Interviewer: The target is the group-specific protein from Bacillus weihaiensis, possibly just one domain of it, and the binder is an antibody Fv.

Target: MSVDSVKHEIFTVMSLDKLSEYERVRKLDKLLNRKKHFHCPNTHKCLQEIKVELKSYIHNDEYEFGELQEKIGQILI

Starting design: VH: QVQLVQSGAEVVKPGASVKVSCKASGYTFTKYSYHWVRQAPGQGLEWIGSINAGNGETNYAQKFQGRATLTVDTSISTAYMELSRLRSDDTAVYYCTRSHIELNGYLDVWGKGTTVTVSS VL: DIVMTQTPLSLSVTPGQPASISCKSSQSLTSKKGKIYLSWYLQKPGQSPQSLIYKGLFDASGVPDRFSGSGSGTDFTLKISRVEAEDVGVYYCGQDIQLPYTFGSGTKVEIK

How does it sit?

Designer: Every structure and outcome here is computed, not measured. Numbering runs sequentially along each chain, heavy (HC) and light (LC).

The LC makes most of the contact. In CDR-L1, LC S31 and Y37 hydrogen-bond to target D61, K33 forms salt bridges with target E62 and E64, and K35 bonds to the target backbone at Y57, N60 and Y63. In CDR-L2, LC L57 and F58 lie against the helix carrying target Y22 and R26, while LC D59 pairs with target K30. HC L103 and Y106, in CDR-H3, meet target H59, as do LC Y54 and K55.

Interviewer: The first round combines LC K33W and L57N. What happens?

Designer: The pair underperforms in silico, and its placement is uncertain. Tryptophan cannot replace lysine's salt bridges with target E62 and E64, and asparagine is more polar than the leucine against target Y22 and R26. Either could be responsible.

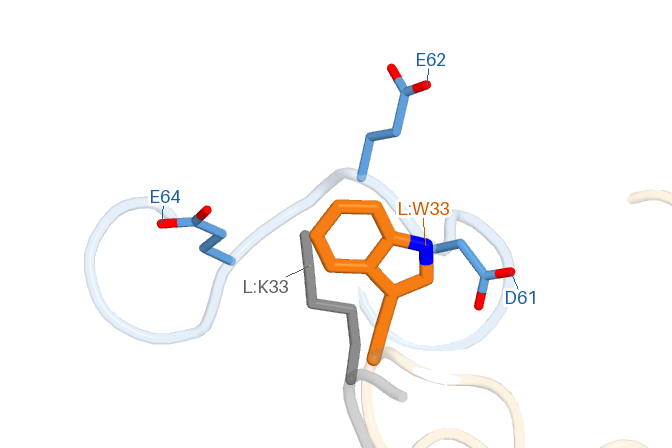
LC K33W with target D61, E62 and E64; in close-ups, old side chains are gray, new ones orange and target residues blue. The close-ups each come from a single predicted structure, whose polar contacts are dashed; a bond that most other predictions lack is treated as absent in the text.

Interviewer: What about HC E57K?

Designer: Predicted binding is about the same. This CDR-H2 position makes no lasting target contact with either charge. HC L103 loses touch with target K55, at no evident cost.

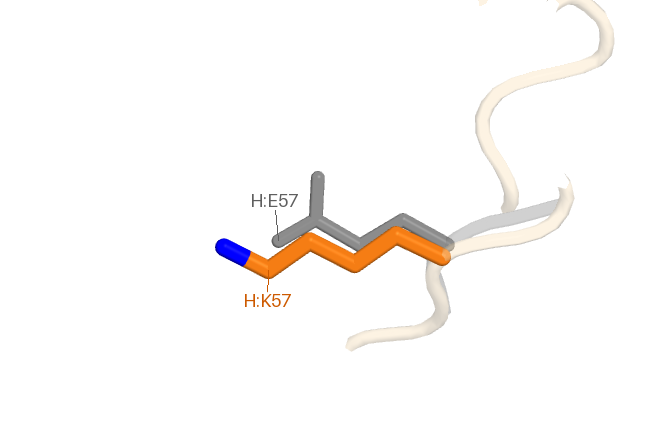
HC E57K, with no target residue near enough to draw.

Interviewer: And LC I36L?

Designer: It performs on a par with the baseline. Both isomers rest against target Y22, and a backbone hydrogen bond to that residue appears without a clear benefit.

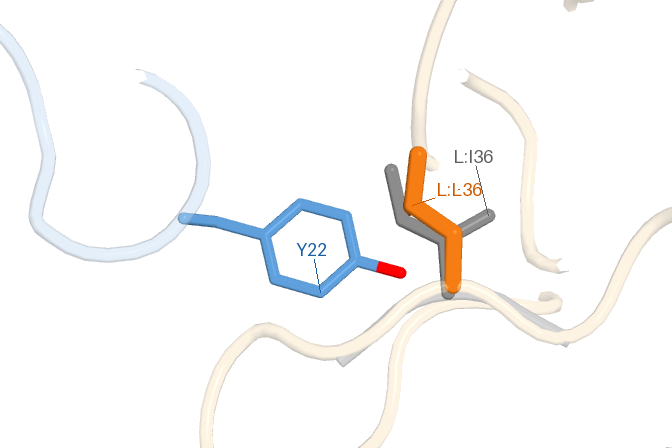
LC I36L beside target Y22.

Interviewer: How do HC E102A and L103Q fare together?

Designer: They leave the prediction essentially unchanged. HC position 102 only grazes target H59 either way. Glutamine at 103 hydrogen-bonds to that histidine but gives up leucine's contact with target K55, and LC contacts shift a little. Gains and losses may cancel.

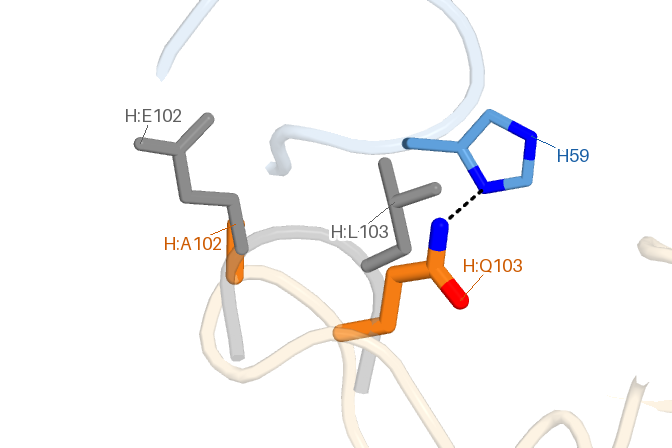
HC L103Q and E102A near target H59, with the old binder laid onto the new pose.

Interviewer: What of LC K33N with Y54G?

Designer: That is a poorer predicted binder, with no reliable docking arrangement. Asparagine lacks the charge that suits target E62 and E64, and glycine removes a framework ring lying against target H59. Their effects can't be separated.

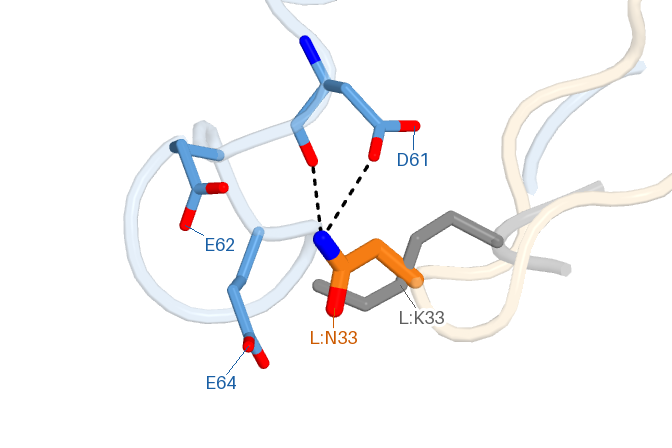
LC K33N with target D61, E62 and E64.

Interviewer: And LC L57G with F58R?

Designer: This variant underperforms in silico, and its position is unresolved. Both original side chains cover target Y22 and R26, with the phenylalanine also reaching V25, D29 and I58. Stripping one and charging the other plausibly spoils a largely nonpolar fit.

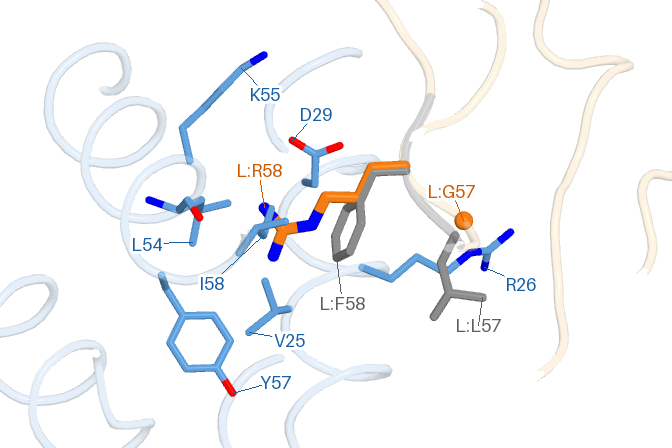
LC F58R and L57G, laid onto the earlier pose, with target V25, R26, D29, L54, K55, Y57 and I58.

Interviewer: What does HC L103Y do?

Designer: It outperforms the baseline in silico by a wide margin and is carried forward. Leucine touches target K55 and H59, whereas tyrosine here touches only H59, so the contacts alone don't explain the gain. A flat aromatic ring may fit against histidine better than leucine or glutamine does.

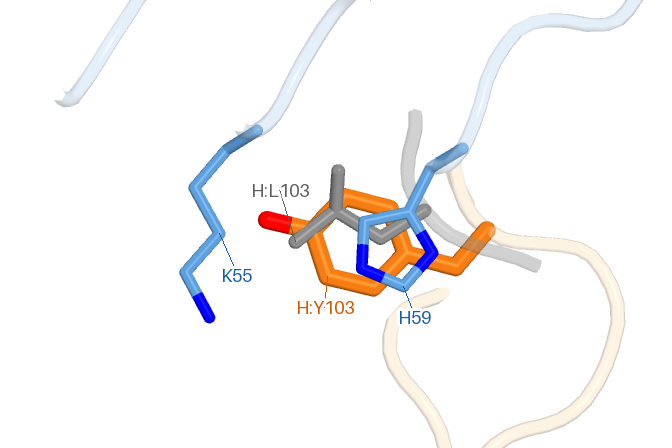
HC L103Y with target K55 and H59.

Interviewer: And LC L57I on that baseline?

Designer: It is a better predicted binder, so it stays too. Isoleucine keeps leucine's contacts with target Y22 and R26, drops one with E23, and gains a backbone hydrogen bond with R26. Branching nearer the main chain may settle the loop against this helix.

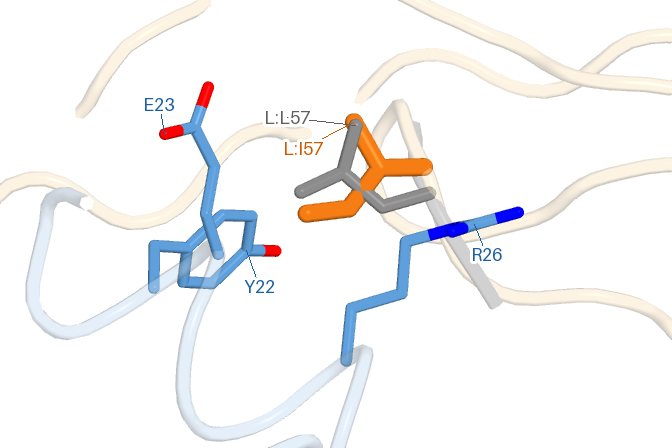
LC L57I with target Y22, E23 and R26.

Interviewer: How does HC G105S compare?

Designer: It underperforms in silico. Neither residue steadily contacts the target, though neighbouring HC N104 now meets target H59. CDR-H3 may shift, but the contacts give no clear cause.

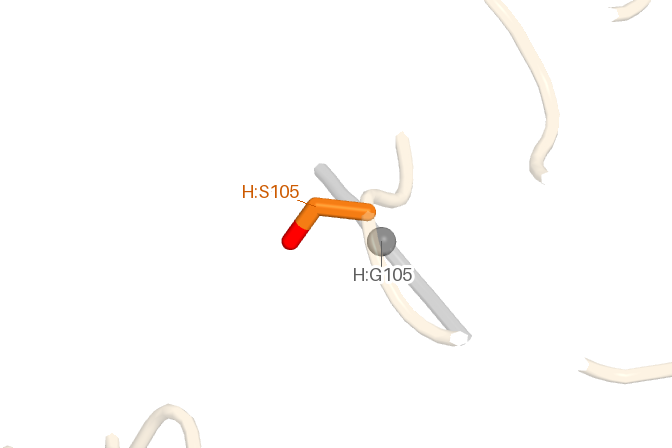
HC G105S, with no target residue within drawing range.

Interviewer: What about LC S31T plus I36M?

Designer: The prediction holds about level. Threonine preserves serine's hydrogen bond to target D61 and adds some packing, while LC Y37 loses its bond to that aspartate. Methionine meets target Y22 much as isoleucine does.

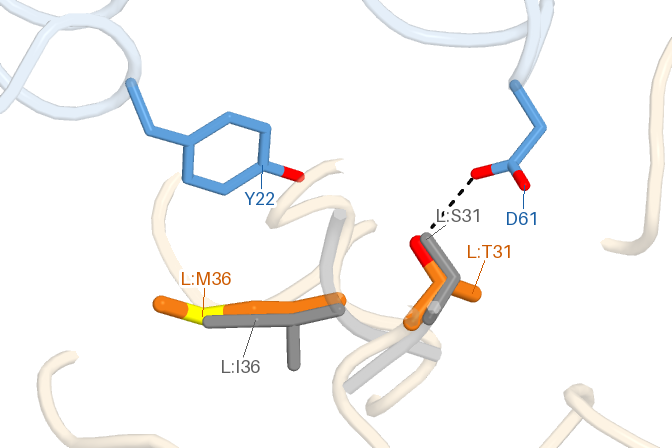
LC I36M and S31T with target Y22 and D61.

Interviewer: And LC Y54L with K55Y?

Designer: The result is a far poorer predicted binder that can't be placed with confidence. Both original residues lie against target I58 and H59, and the lysine has a backbone hydrogen bond with target Y22. Moving the aromatic bulk along by one position may disrupt that fit.

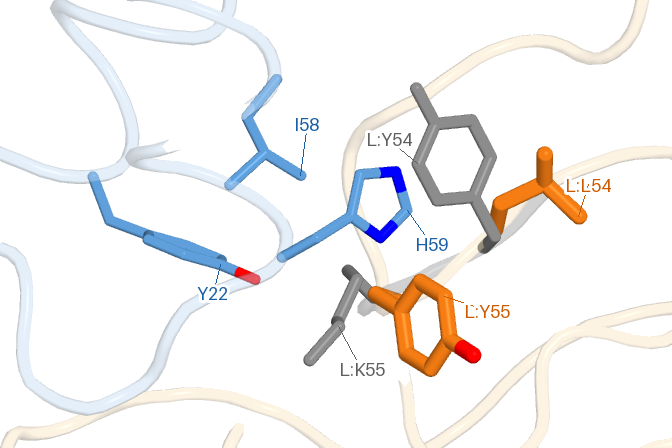
LC K55Y and Y54L, laid onto the earlier pose, with target Y22, I58 and H59.

Interviewer: Where do LC F58I and D59P lead?

Designer: They underperform badly in silico, leaving the binding mode uncertain. Isoleucine offers less surface than the ring spanning target Y22, V25, R26 and I58. Proline removes the charge paired with target K30 and restricts the backbone. Either or both could matter.

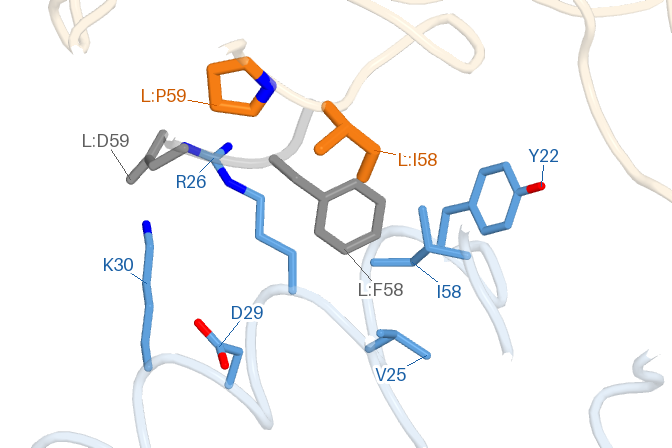
LC F58I and D59P with target Y22, V25, R26, D29, K30 and I58.

Interviewer: What happens with LC S31R and Y37H?

Designer: Together they outperform the baseline in silico, and both are kept. Arginine replaces serine's hydrogen bond to target D61 with a salt bridge and close packing. Histidine retains tyrosine's hydrogen bond there and also nestles against it. LC K33 shifts its packing from target D61 to E62 and E64, and HC Y103 reaches target K55. Extra positive charge should suit this acidic loop, but neither substitution can be credited alone.

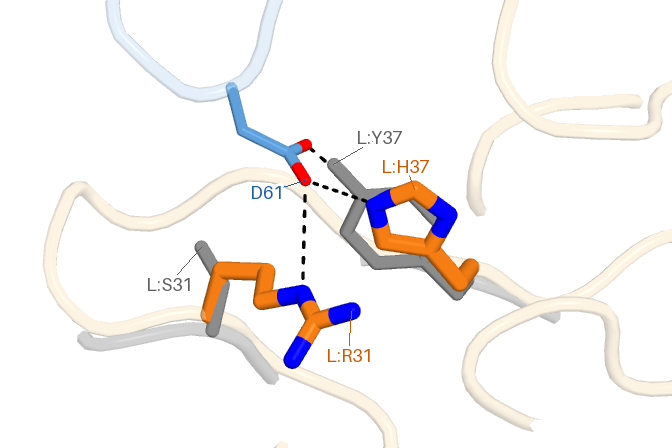
LC S31R and Y37H around target D61.

Interviewer: And HC H100L?

Designer: Predicted binding hardly moves. Neither side chain holds a contact with the target. LC K55 gains a salt bridge with target D61, without an evident payoff.

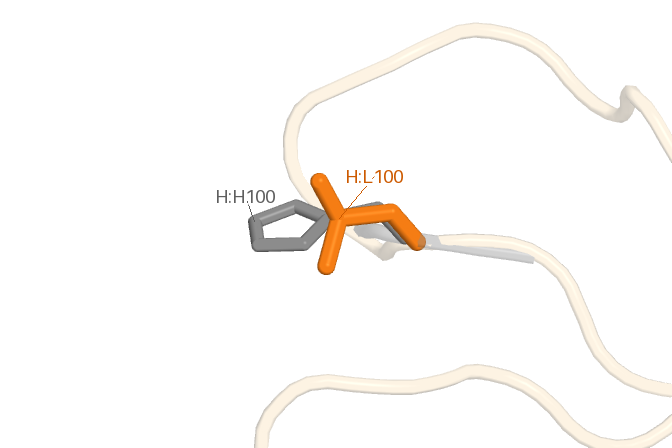
HC H100L, with no target residue close enough to show.

Interviewer: What does HC E57K do on this baseline?

Designer: Again it makes no appreciable difference in silico. The position still doesn't engage the target, which probably explains why its charge matters so little.

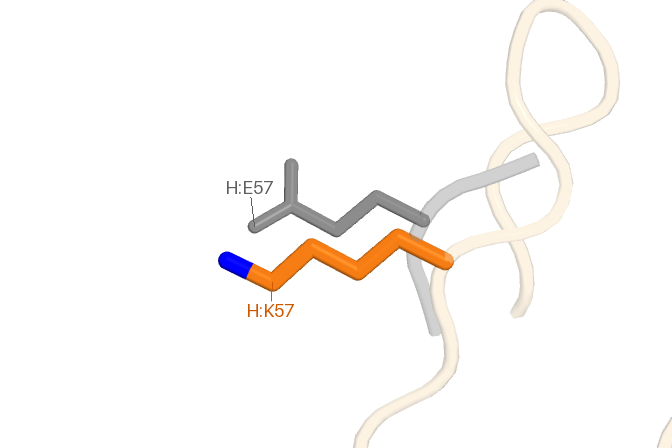
HC E57K, with no target residue in drawing distance.

Interviewer: How about LC I57F with D59E?

Designer: That makes a much poorer predicted binder. Phenylalanine touches target Y22, E23 and R26, as isoleucine does in this baseline, but loses the backbone bond with R26, which now bonds to LC G69. Glutamate only brushes target K30, and that lysine's salt bridges with LC D59 and framework D65 both vanish. The larger side chains may displace the loop, even with the charge preserved.

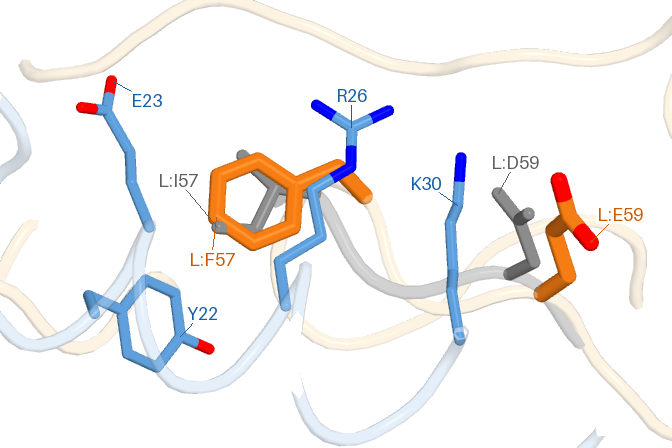
LC I57F and D59E with target Y22, E23, R26 and K30.

Interviewer: And LC G34Q with D59L?

Designer: This round underperforms in silico. Glutamine merely skims target S20 and Y22, adding little over glycine, and leucine cannot form aspartate's salt bridge with target K30. LC K32 takes over target E62 from LC K33, and HC Y103 loses target K55. The missing charge is a plausible cause, though CDR-L1 changes too.

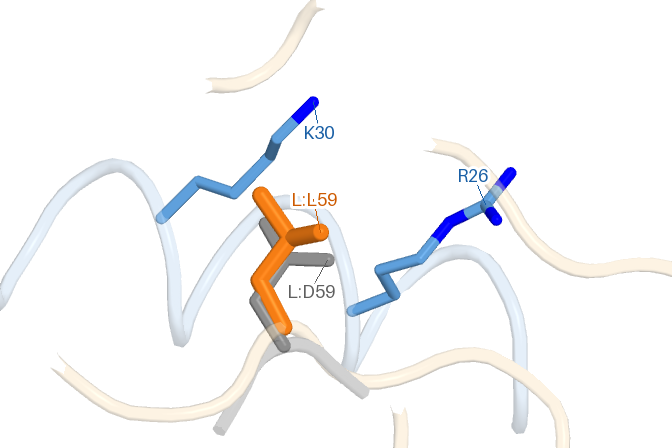
LC D59L with target R26 and K30.

Interviewer: What about HC H100L and G105S together?

Designer: They roughly match the baseline in silico. The leucine stays clear of the target, the serine now touches target H59, and LC K55 again pairs with target D61. Serine's earlier penalty therefore seems to depend on its surroundings.

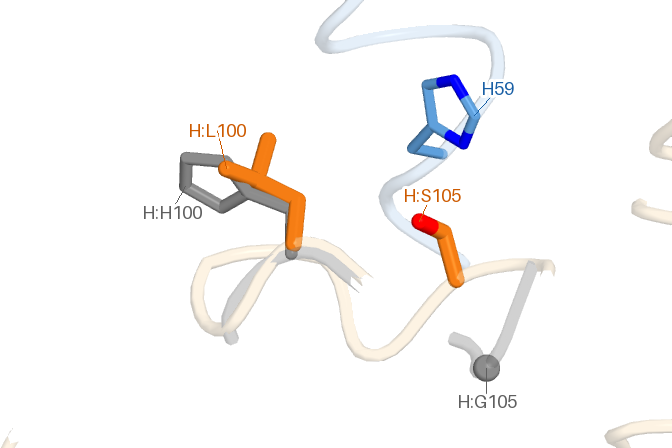
HC G105S and H100L near target H59.

Interviewer: Which design comes out best overall?

Designer: The one carrying HC L103Y and LC L57I, S31R and Y37H. It is a far better predicted binder than the starting design, with a confidently modelled interface.

Final design: VH: QVQLVQSGAEVVKPGASVKVSCKASGYTFTKYSYHWVRQAPGQGLEWIGSINAGNGETNYAQKFQGRATLTVDTSISTAYMELSRLRSDDTAVYYCTRSHIEYNGYLDVWGKGTTVTVSS VL: DIVMTQTPLSLSVTPGQPASISCKSSQSLTRKKGKIHLSWYLQKPGQSPQSLIYKGIFDASGVPDRFSGSGSGTDFTLKISRVEAEDVGVYYCGQDIQLPYTFGSGTKVEIK

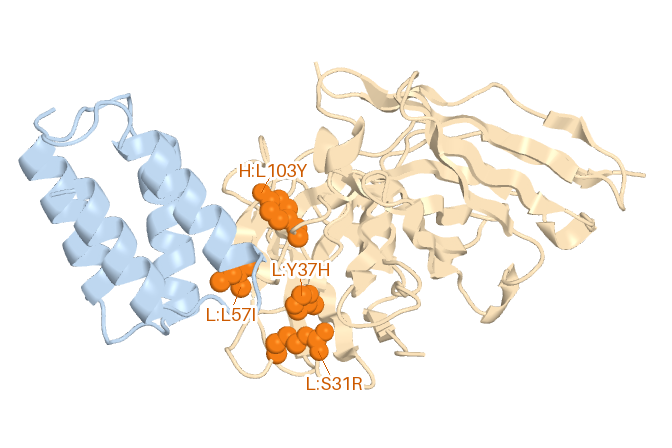
The whole final complex, target pale blue and binder pale orange, with side chains that differ from the start as orange spheres.

Interviewer: So what does this target want from a binder?

Designer: The predictions favor positive charges and hydrogen-bond donors facing the acidic loop at target D61, E62 and E64: LC R31, K33 and H37, with LC K35 bonding to the nearby target backbone. Against target H59, they favor aromatic rings at HC 103 and LC 54, alongside LC K55. Along the helix at target Y22, V25 and R26, they favor isoleucine at LC 57 and phenylalanine at LC 58, with LC D59 and D65 pairing with target K30. LC 36 accepts several medium-sized nonpolar residues, while changes at HC 57 and 100 offer little.

Avoid removing the charge at LC 33, replacing LC D59, or disturbing LC 54, 55 and 58. Those warnings come from paired substitutions, so they mark sensitive regions without establishing each residue's share.